Mutational analysis of a minibinder for a MarR family regulator

The target is a MarR family winged helix-turn-helix transcriptional regulator from Phascolarctobacterium, with the sequence: MHNDLQRVRHGYYDLWFGTNAVYERWAKAHGLNNNMLLTLYLLKEYPDDCTQHLICEKLMLPKQTVNSILAGLEAKGLVTKTVSTADKRMKLLVFTSQGAAYADELLQKMDDFEERALRTMTARQREALLEGGQAWMTALRNALDD

The starting design is an 82-residue minibinder: SLEEMMREMLEVMQLLLARRRAASDDDDDDDAENIDMMARAVDSARDLLQRLRRSGGGLSSGSFFLFRLMQRAFFFVLPRAS

Predicted complex (target, then binder):
């Protein structure tokens, strides 16, 4: 029945997007939202290159949304703006001292959370997750050839 | 592995971009803007994969963060924008 295939197709997309709901609840339990959490990760990953433009680009978010995220992080005392030494017209986003310590601890807790979750799965379940994702990518590629 | 899945995601994104470009009407400004945004998403995904490889691809190196960003870029490129 074609309706069952549509249900499974939408369910697979919901699985990929549905992890956002889990991360959103985790972030909320720590006083943030998921976009703020991801922004803290970006500051860690791009410590000398993190501009508003980079955040918009990596998170696929409009400027107004990123401005709101940054205002929230600044209000929490976690992030501040400085002038790029390479381009004085460009503002870099950097951690405050408080923000750097906060982010180190928070992101370690996220890593521990993810590791604990994976360890409750069987080896077969972890393989099925990877196999299912790869099978879907292969199916999409094959469909593009039609 | 996580690296393999991200590589496959990048390959799908590249094929989608190539098909979009091949089907593009040069006179349609909306097509040009969409193609540019897709190309930026592909460039971002390529950078994320390279960073994962530099970190050794391990779970303890923040690899799920890079994968979560890859997912955002990937679903941005997918044709289901409705």
């Amino acid at each position: 029945m074609h309706n069952d295939l549509q249900r499974v197709r939408h369910g697979y997309y919901d699985l990929w997007f549905g992890t956002n709901a889990v991360y959103e609840r985790w972030a909320k339990a720590h006083g943030l939202n998921n976009n703020m959490l991801l922004t803290l990760y970006l500051l860690k990953e791009y410590p000398d290159d993190c501009t508003q433009h980079l955040i918009c680009e990596k998170l696929m978010l409009p400027k107004q949304t990123v401005n709101s995220i940054l205002a929230g992080l600044e209000a929490k005392g976690l992030v501040t703006k400085t002038v790029s030494t390479a381009d004085k017209r460009m503002k870099l986003l950097v951690f405050t001292s408080q923000g750097a310590a906060y982010a180190d601890e928070l992101l370690q807790k996220m890593d521990d959370f993810e590791e604990r979750a994976l360890r409750t799965m069987t080896a077969r379940q972890r393989e099925a997750l990877l196999e299912g994702g790869q099978a879907w990518m292969t199916a999409l590629r094959n469909a593009l050839d039609d | 592995s996580l690296e393999e899945m991200m590589r496959e995601m990048l390959e799908v994104m590249q094929l989608l971009l190539a098909r979009r470009r091949a089907a593009s009407d040069d006179d349609d400004d909306d097509d040009a803007e969409n193609i540019d945004m897709m190309a930026r998403a592909v460039d971002s995904a390529r950078d994320l994969l390279q960073r994962l490889r530099r970190s050794g691809g391990g779970l303890s190196s923040g690899s799920f963060f890079l994968f979560r960003l890859m997912q955002r870029a990937f679903f941005f490129v997918l044709p289901r924008a409705s």

The site is mostly helical. Binder helix 1 lies along the target's C-terminal stretch from L130 to L144, and helix 2 meets target E45, Y46, K58 and M60. Helix 3 reaches a largely nonpolar surface that includes target W16, Y23, L38, Y41 and L118, bordered by polar N34, N35 and E114.

The structures and effects on binding described here come from computational prediction and are presumably reasonable estimates, but none has been measured. Mutations refer to the binder, and each variant is compared with the parent sequence, the best design up to that point.

(1) V12Y+S44Y is predicted to destabilize the complex severely. In the parent, V12 of helix 1 rests against target L140 and R141, and S44 of helix 2 hydrogen bonds to target K58. Two bulky rings replacing small side chains may crowd the interface, but the variant cannot be placed reliably on the target, and neither mutation can be singled out.

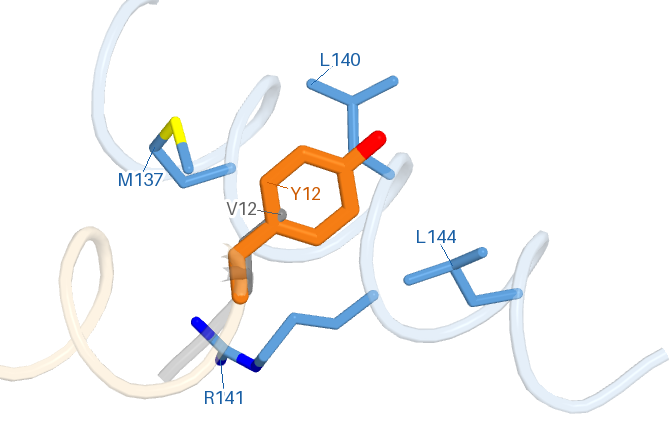
V12Y near target M137, L140, R141 and L144, with the old side chain in gray, the new one in orange and target residues in blue. Each close-up shows one of several predicted models, with close polar atoms joined by dashes; the description keeps to bonds found in a majority of the models.

(2) L15T is predicted to be neutral. The shorter threonine in helix 1 still touches target L144 but no longer reaches target R141. Binder E11 now lies against that arginine, which may compensate. The parent is retained.

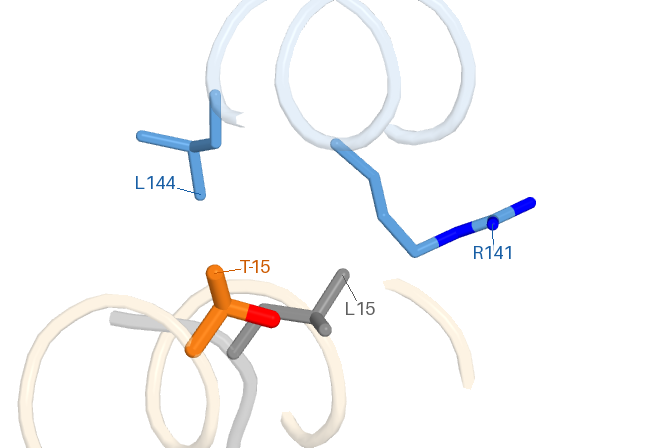
L15T beside target R141 and L144.

(3) F74Y+F76T comes out level with the parent in the prediction and is not kept. Both helix 3 positions retain their partners, Y74 against target M137 and T76 against target M60. Even a small side chain at 76 can evidently reach the methionine.

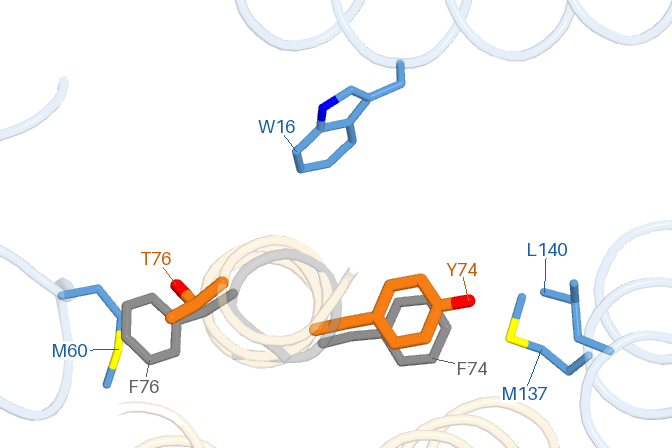
F74Y+F76T with target W16, M60, M137 and L140.

(4) F64K+L66D gives a predicted loss. In helix 3, lysine exchanges the phenylalanine's packing on target E114 and L118 for a salt bridge to target D111. Aspartate replaces a leucine that only grazes target E45, and hydrogen bonds to target Y41. The new polar bonds may not repay the cost of removing water from two charges near a nonpolar surface, though the individual effects are unresolved.

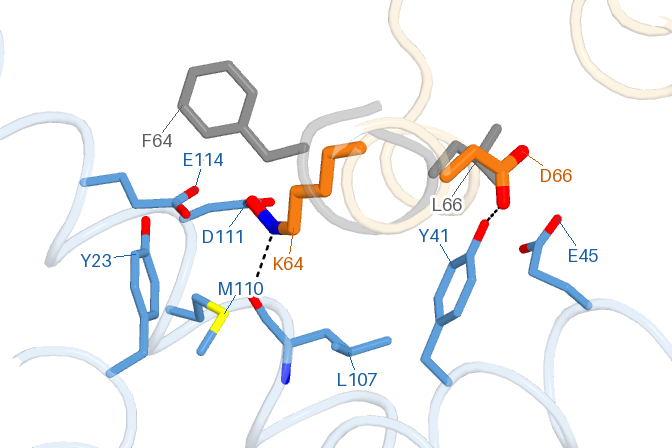
F64K+L66D among target Y23, Y41, E45, D111 and E114.

(5) F76Y is predicted to be tolerated, with no advantage over the parent. Tyrosine leans on target M60 as phenylalanine does, and its hydroxyl finds no partner. Together with variant 3, this suggests a permissive position.

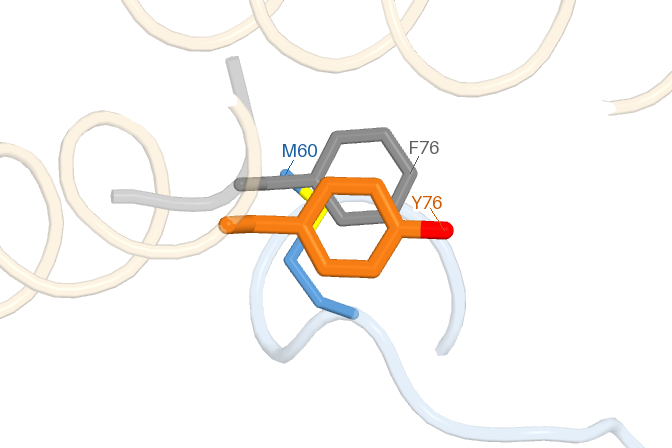
F76Y next to target M60.

(6) V12F leaves the predicted stability essentially unchanged and is not adopted. The ring preserves the valine's contacts with target L140 and R141 and extends to target L144. Since an aromatic group fits here, the loss in variant 1 more likely stems from S44Y, the hydroxyl of Y12 or their combination.

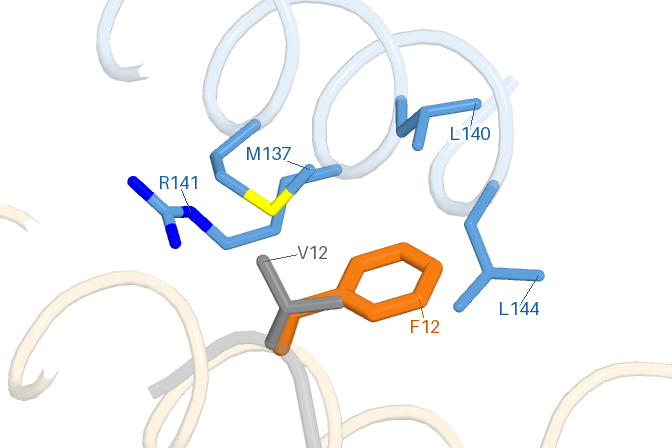
V12F with target M137, L140, R141 and L144.

(7) R19T+F75V is neutral in the prediction, so the parent stands. At the end of helix 1, threonine gives up the arginine's packing and backbone hydrogen bond with target L144. In helix 3, valine stays on target W16 but loses target Y13, while binder L69 gains contact with target K58. The lost interactions appear dispensable or compensated.

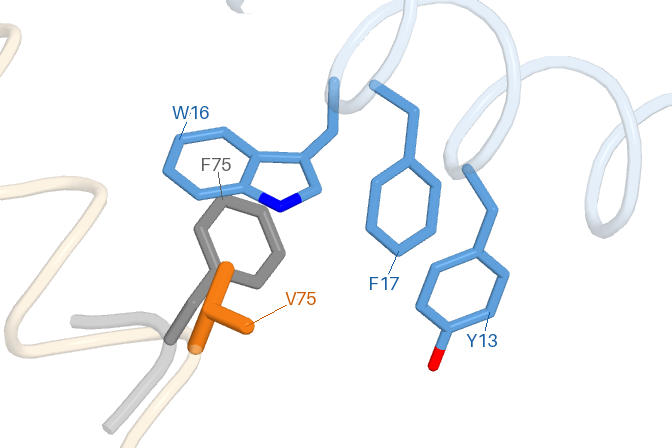
F75V near target Y13, W16 and F17.

(8) M5L is predicted to stabilize the complex. Methionine in helix 1 lies on target L130 and G133, whereas leucine covers target G133 and Q134, and binder E8 also settles against that glutamine. Glycine leaves a shallow hollow on a helix surface, which the branched, less flexible leucine may fill more economically. M5L is carried into the parent sequence.

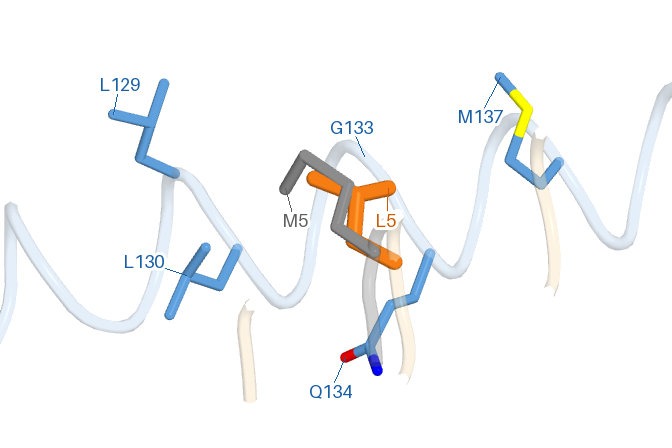
M5L beside target L130, G133, Q134 and M137.

(9) F64S produces neither a predicted gain nor a loss and is set aside. Serine replaces the ring's packing on target E114 and L118 with a hydrogen bond to the glutamate. Neighboring binder F65 shifts from target L42 and E45 toward target L37, L107 and M110. This repacking may explain why the ring at 64 is expendable.

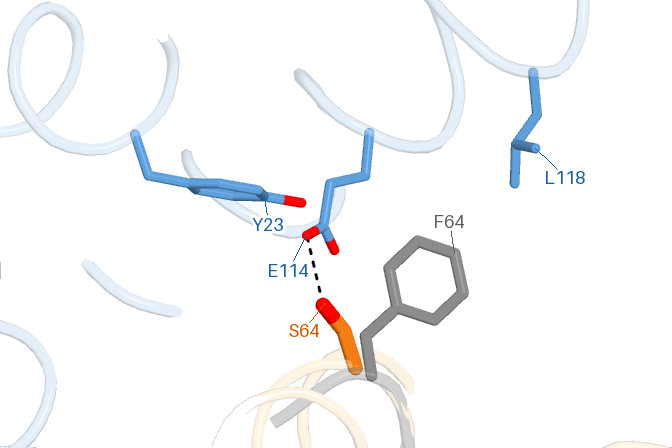
F64S with target Y23, E114 and L118.

(10) F74I is predicted to be deleterious. Isoleucine touches target W16 but abandons target M137, the phenylalanine's partner. Aromatic rings pack well against methionine, and a shorter, β-branched side chain probably cannot reproduce that fit. It is also less suited to a helix.

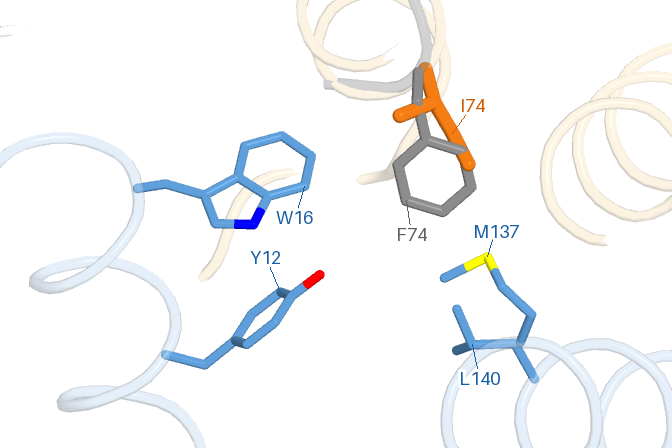
F74I among target Y12, W16, M137 and L140.

(11) S61Y+F64W is predicted to be neutral and does not replace the parent. At the start of helix 3, tyrosine loses the serine's hydrogen bond to target D111 but spreads across target Y41, L107 and D111. Tryptophan adds a hydrogen bond to target E114 while losing target L118. There is room for large rings, but the gains and losses apparently cancel.

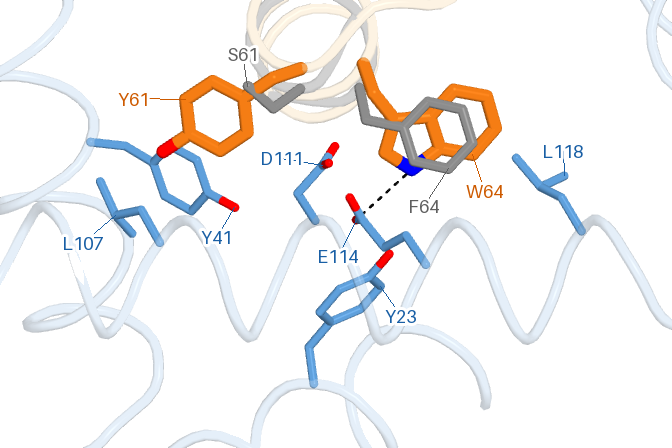
S61Y+F64W with target Y23, Y41, L107, D111, E114 and L118.

(12) R68A+F76Y comes out behind in the prediction. R68, in helix 3, lies against target Y23 and hydrogen bonds to target N34; alanine does neither and only brushes target L38. Y76 remains on target M60. Because F76Y alone is neutral in variant 5, removal of the arginine is the likely cause.

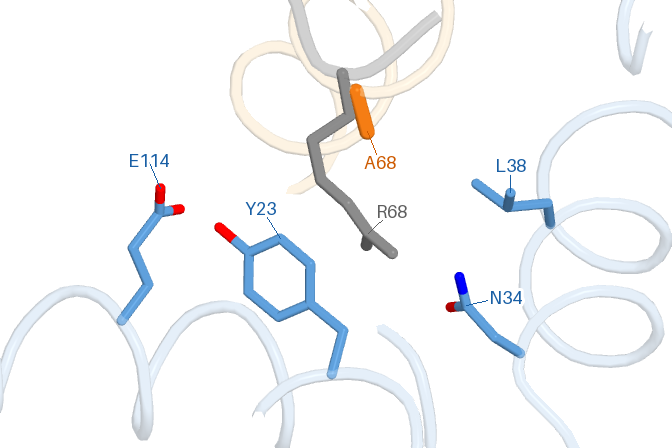
R68A near target Y23, N34, L38 and E114.

(13) S55R+S61P is predicted to be beneficial. S55 in helix 2 has no persistent partner, but arginine reaches target E45 to form a salt bridge. Proline trades the serine's hydrogen bond to target D111 for packing on target D111 and E115, and the binder's loop residue L59 now meets target L118. Charge pairing and a more rigid start to helix 3 could both help, although their contributions are not separated. Both mutations join L5 in the parent sequence.

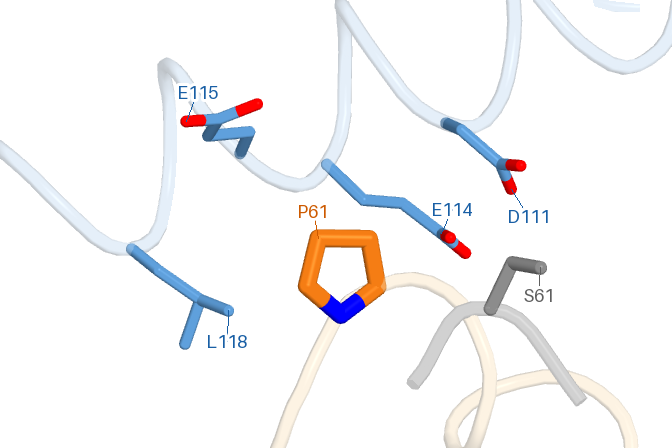
S61P beside target D111, E114, E115 and L118.

(14) R19A+R68H is predicted to be damaging. Alanine at 19 loses contact with target L144. Histidine at 68 touches target W16 and L38 but forfeits both target Y23 and the hydrogen bond to target N34. Since loss of R19 is tolerated in variant 7, suspicion falls on position 68, where histidine may lack the necessary reach.

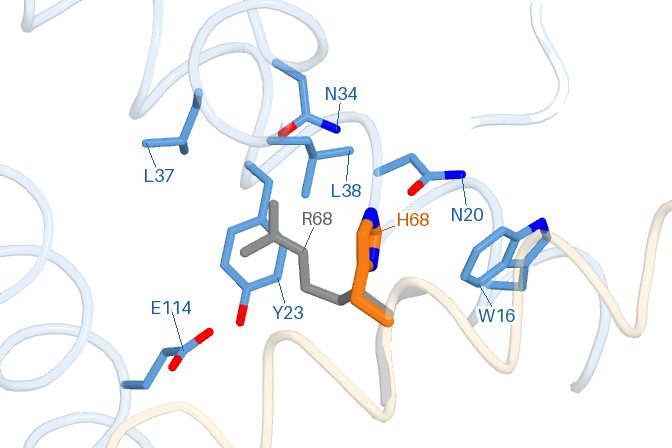
R68H among target W16, Y23, N34 and L38.

(15) E4Y+F64Y results in a predicted loss. Y4 in helix 1 rests on target Q134 without the glutamate's hydrogen bond, while Y64 keeps target E114 but exchanges target L118 for target Y23. Binder L59 also leaves target L118. Uncovering that leucine may be costly, but other variants give up contacts at 4 and 64 without penalty, so the cause is uncertain.

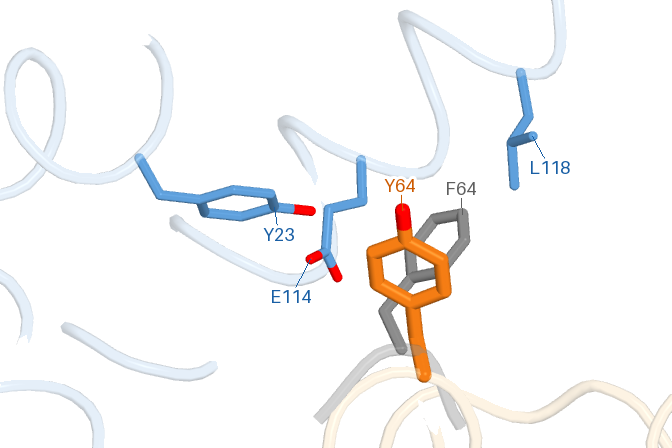
F64Y with target Y23, E114 and L118.

(16) E8R is predicted to be tolerated but brings no gain, and E8 stays. The charge reversal in helix 1 removes a salt bridge to target R141. Arginine nevertheless still lies across target Q134 and M137, and hydrogen bonds to target T138 and the backbone of target Q134. A long polar side chain seems to matter more than its charge.

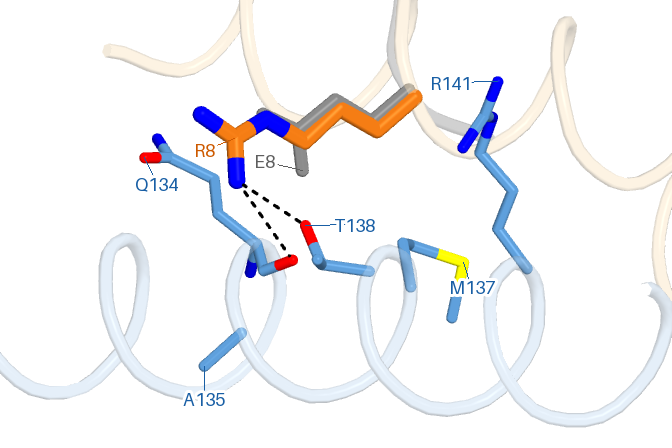
E8R near target Q134, M137, T138 and R141.

(17) L48F+F65M ties with the parent in the prediction and is not carried forward. F48 in helix 2 packs against target K58, which leucine scarcely reaches, while binder S44 loses its hydrogen bond to that lysine. M65 holds target L38 and Y41 but releases target L42 and E45. Binder L66 and L69 close in on target Y41, perhaps making up for the missing ring.

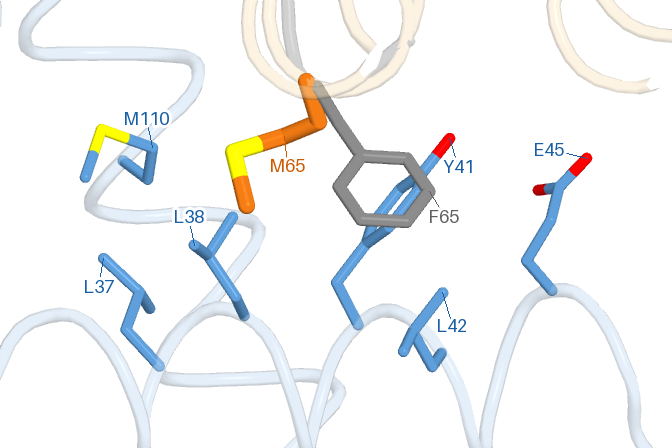
F65M with target L37, L38, Y41, L42 and E45.

(18) F74Y is predicted to destabilize the complex. Tyrosine still contacts target M137, but binder E4 loses its hydrogen bond to target Q134, E8 its packing there, and binder L59 its contact with target L118. The hydroxyl may be awkward in these nonpolar surroundings. However, the same mutation is tolerated alongside F76T in variant 3, so any penalty seems to depend on the rest of the sequence.

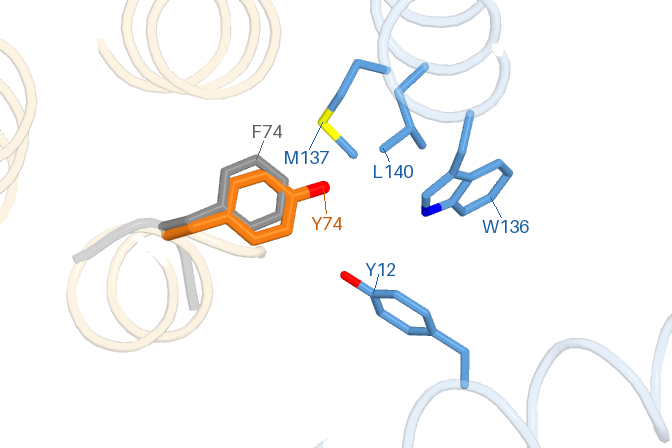
F74Y among target Y12, W136, M137 and L140.

The best design overall carries M5L+S55R+S61P and comes out far ahead of the starting design in the prediction, with a confidently modelled interface. Its sequence is: SLEELMREMLEVMQLLLARRRAASDDDDDDDAENIDMMARAVDSARDLLQRLRRRGGGLSPGSFFLFRLMQRAFFFVLPRAS

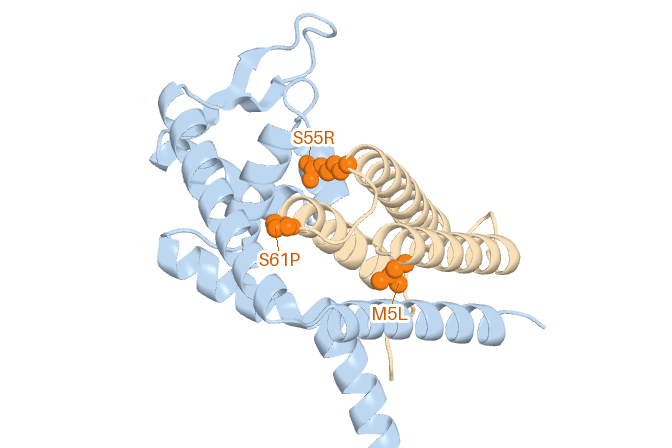
The final complex, with the target in pale blue, the binder in pale orange and side chains that differ from the start as orange spheres.

Against this target, the predictions favor nonpolar packing framed by long polar side chains. Helix 1 does best with leucine at 5 over target G133 and Q134, and accepts valine or phenylalanine at 12 and either charge at 8. Helix 2 supplies polar partners for target E45, Y46 and K58 through S44, D47, R51 and R55, the last favored together with proline at 61. In helix 3, the predictions favor arginine at 68 to span target Y23 and N34, phenylalanine at 74 against target M137, and a sizeable hydrophobic residue at 65 over target L38 and Y41. R72 bonds to target N35 and the backbone of target L59 but is never varied. Binder positions 15, 19, 75 and 76 appear more forgiving, as does 64 in some combinations.

The predictions argue against shortening R68, replacing F74, introducing charges at both 64 and 66, and pairing tyrosines at 4 and 64 or, above all, at 12 and 44. Simply enlarging a side chain to reach more of the target brings no reliable predicted gain.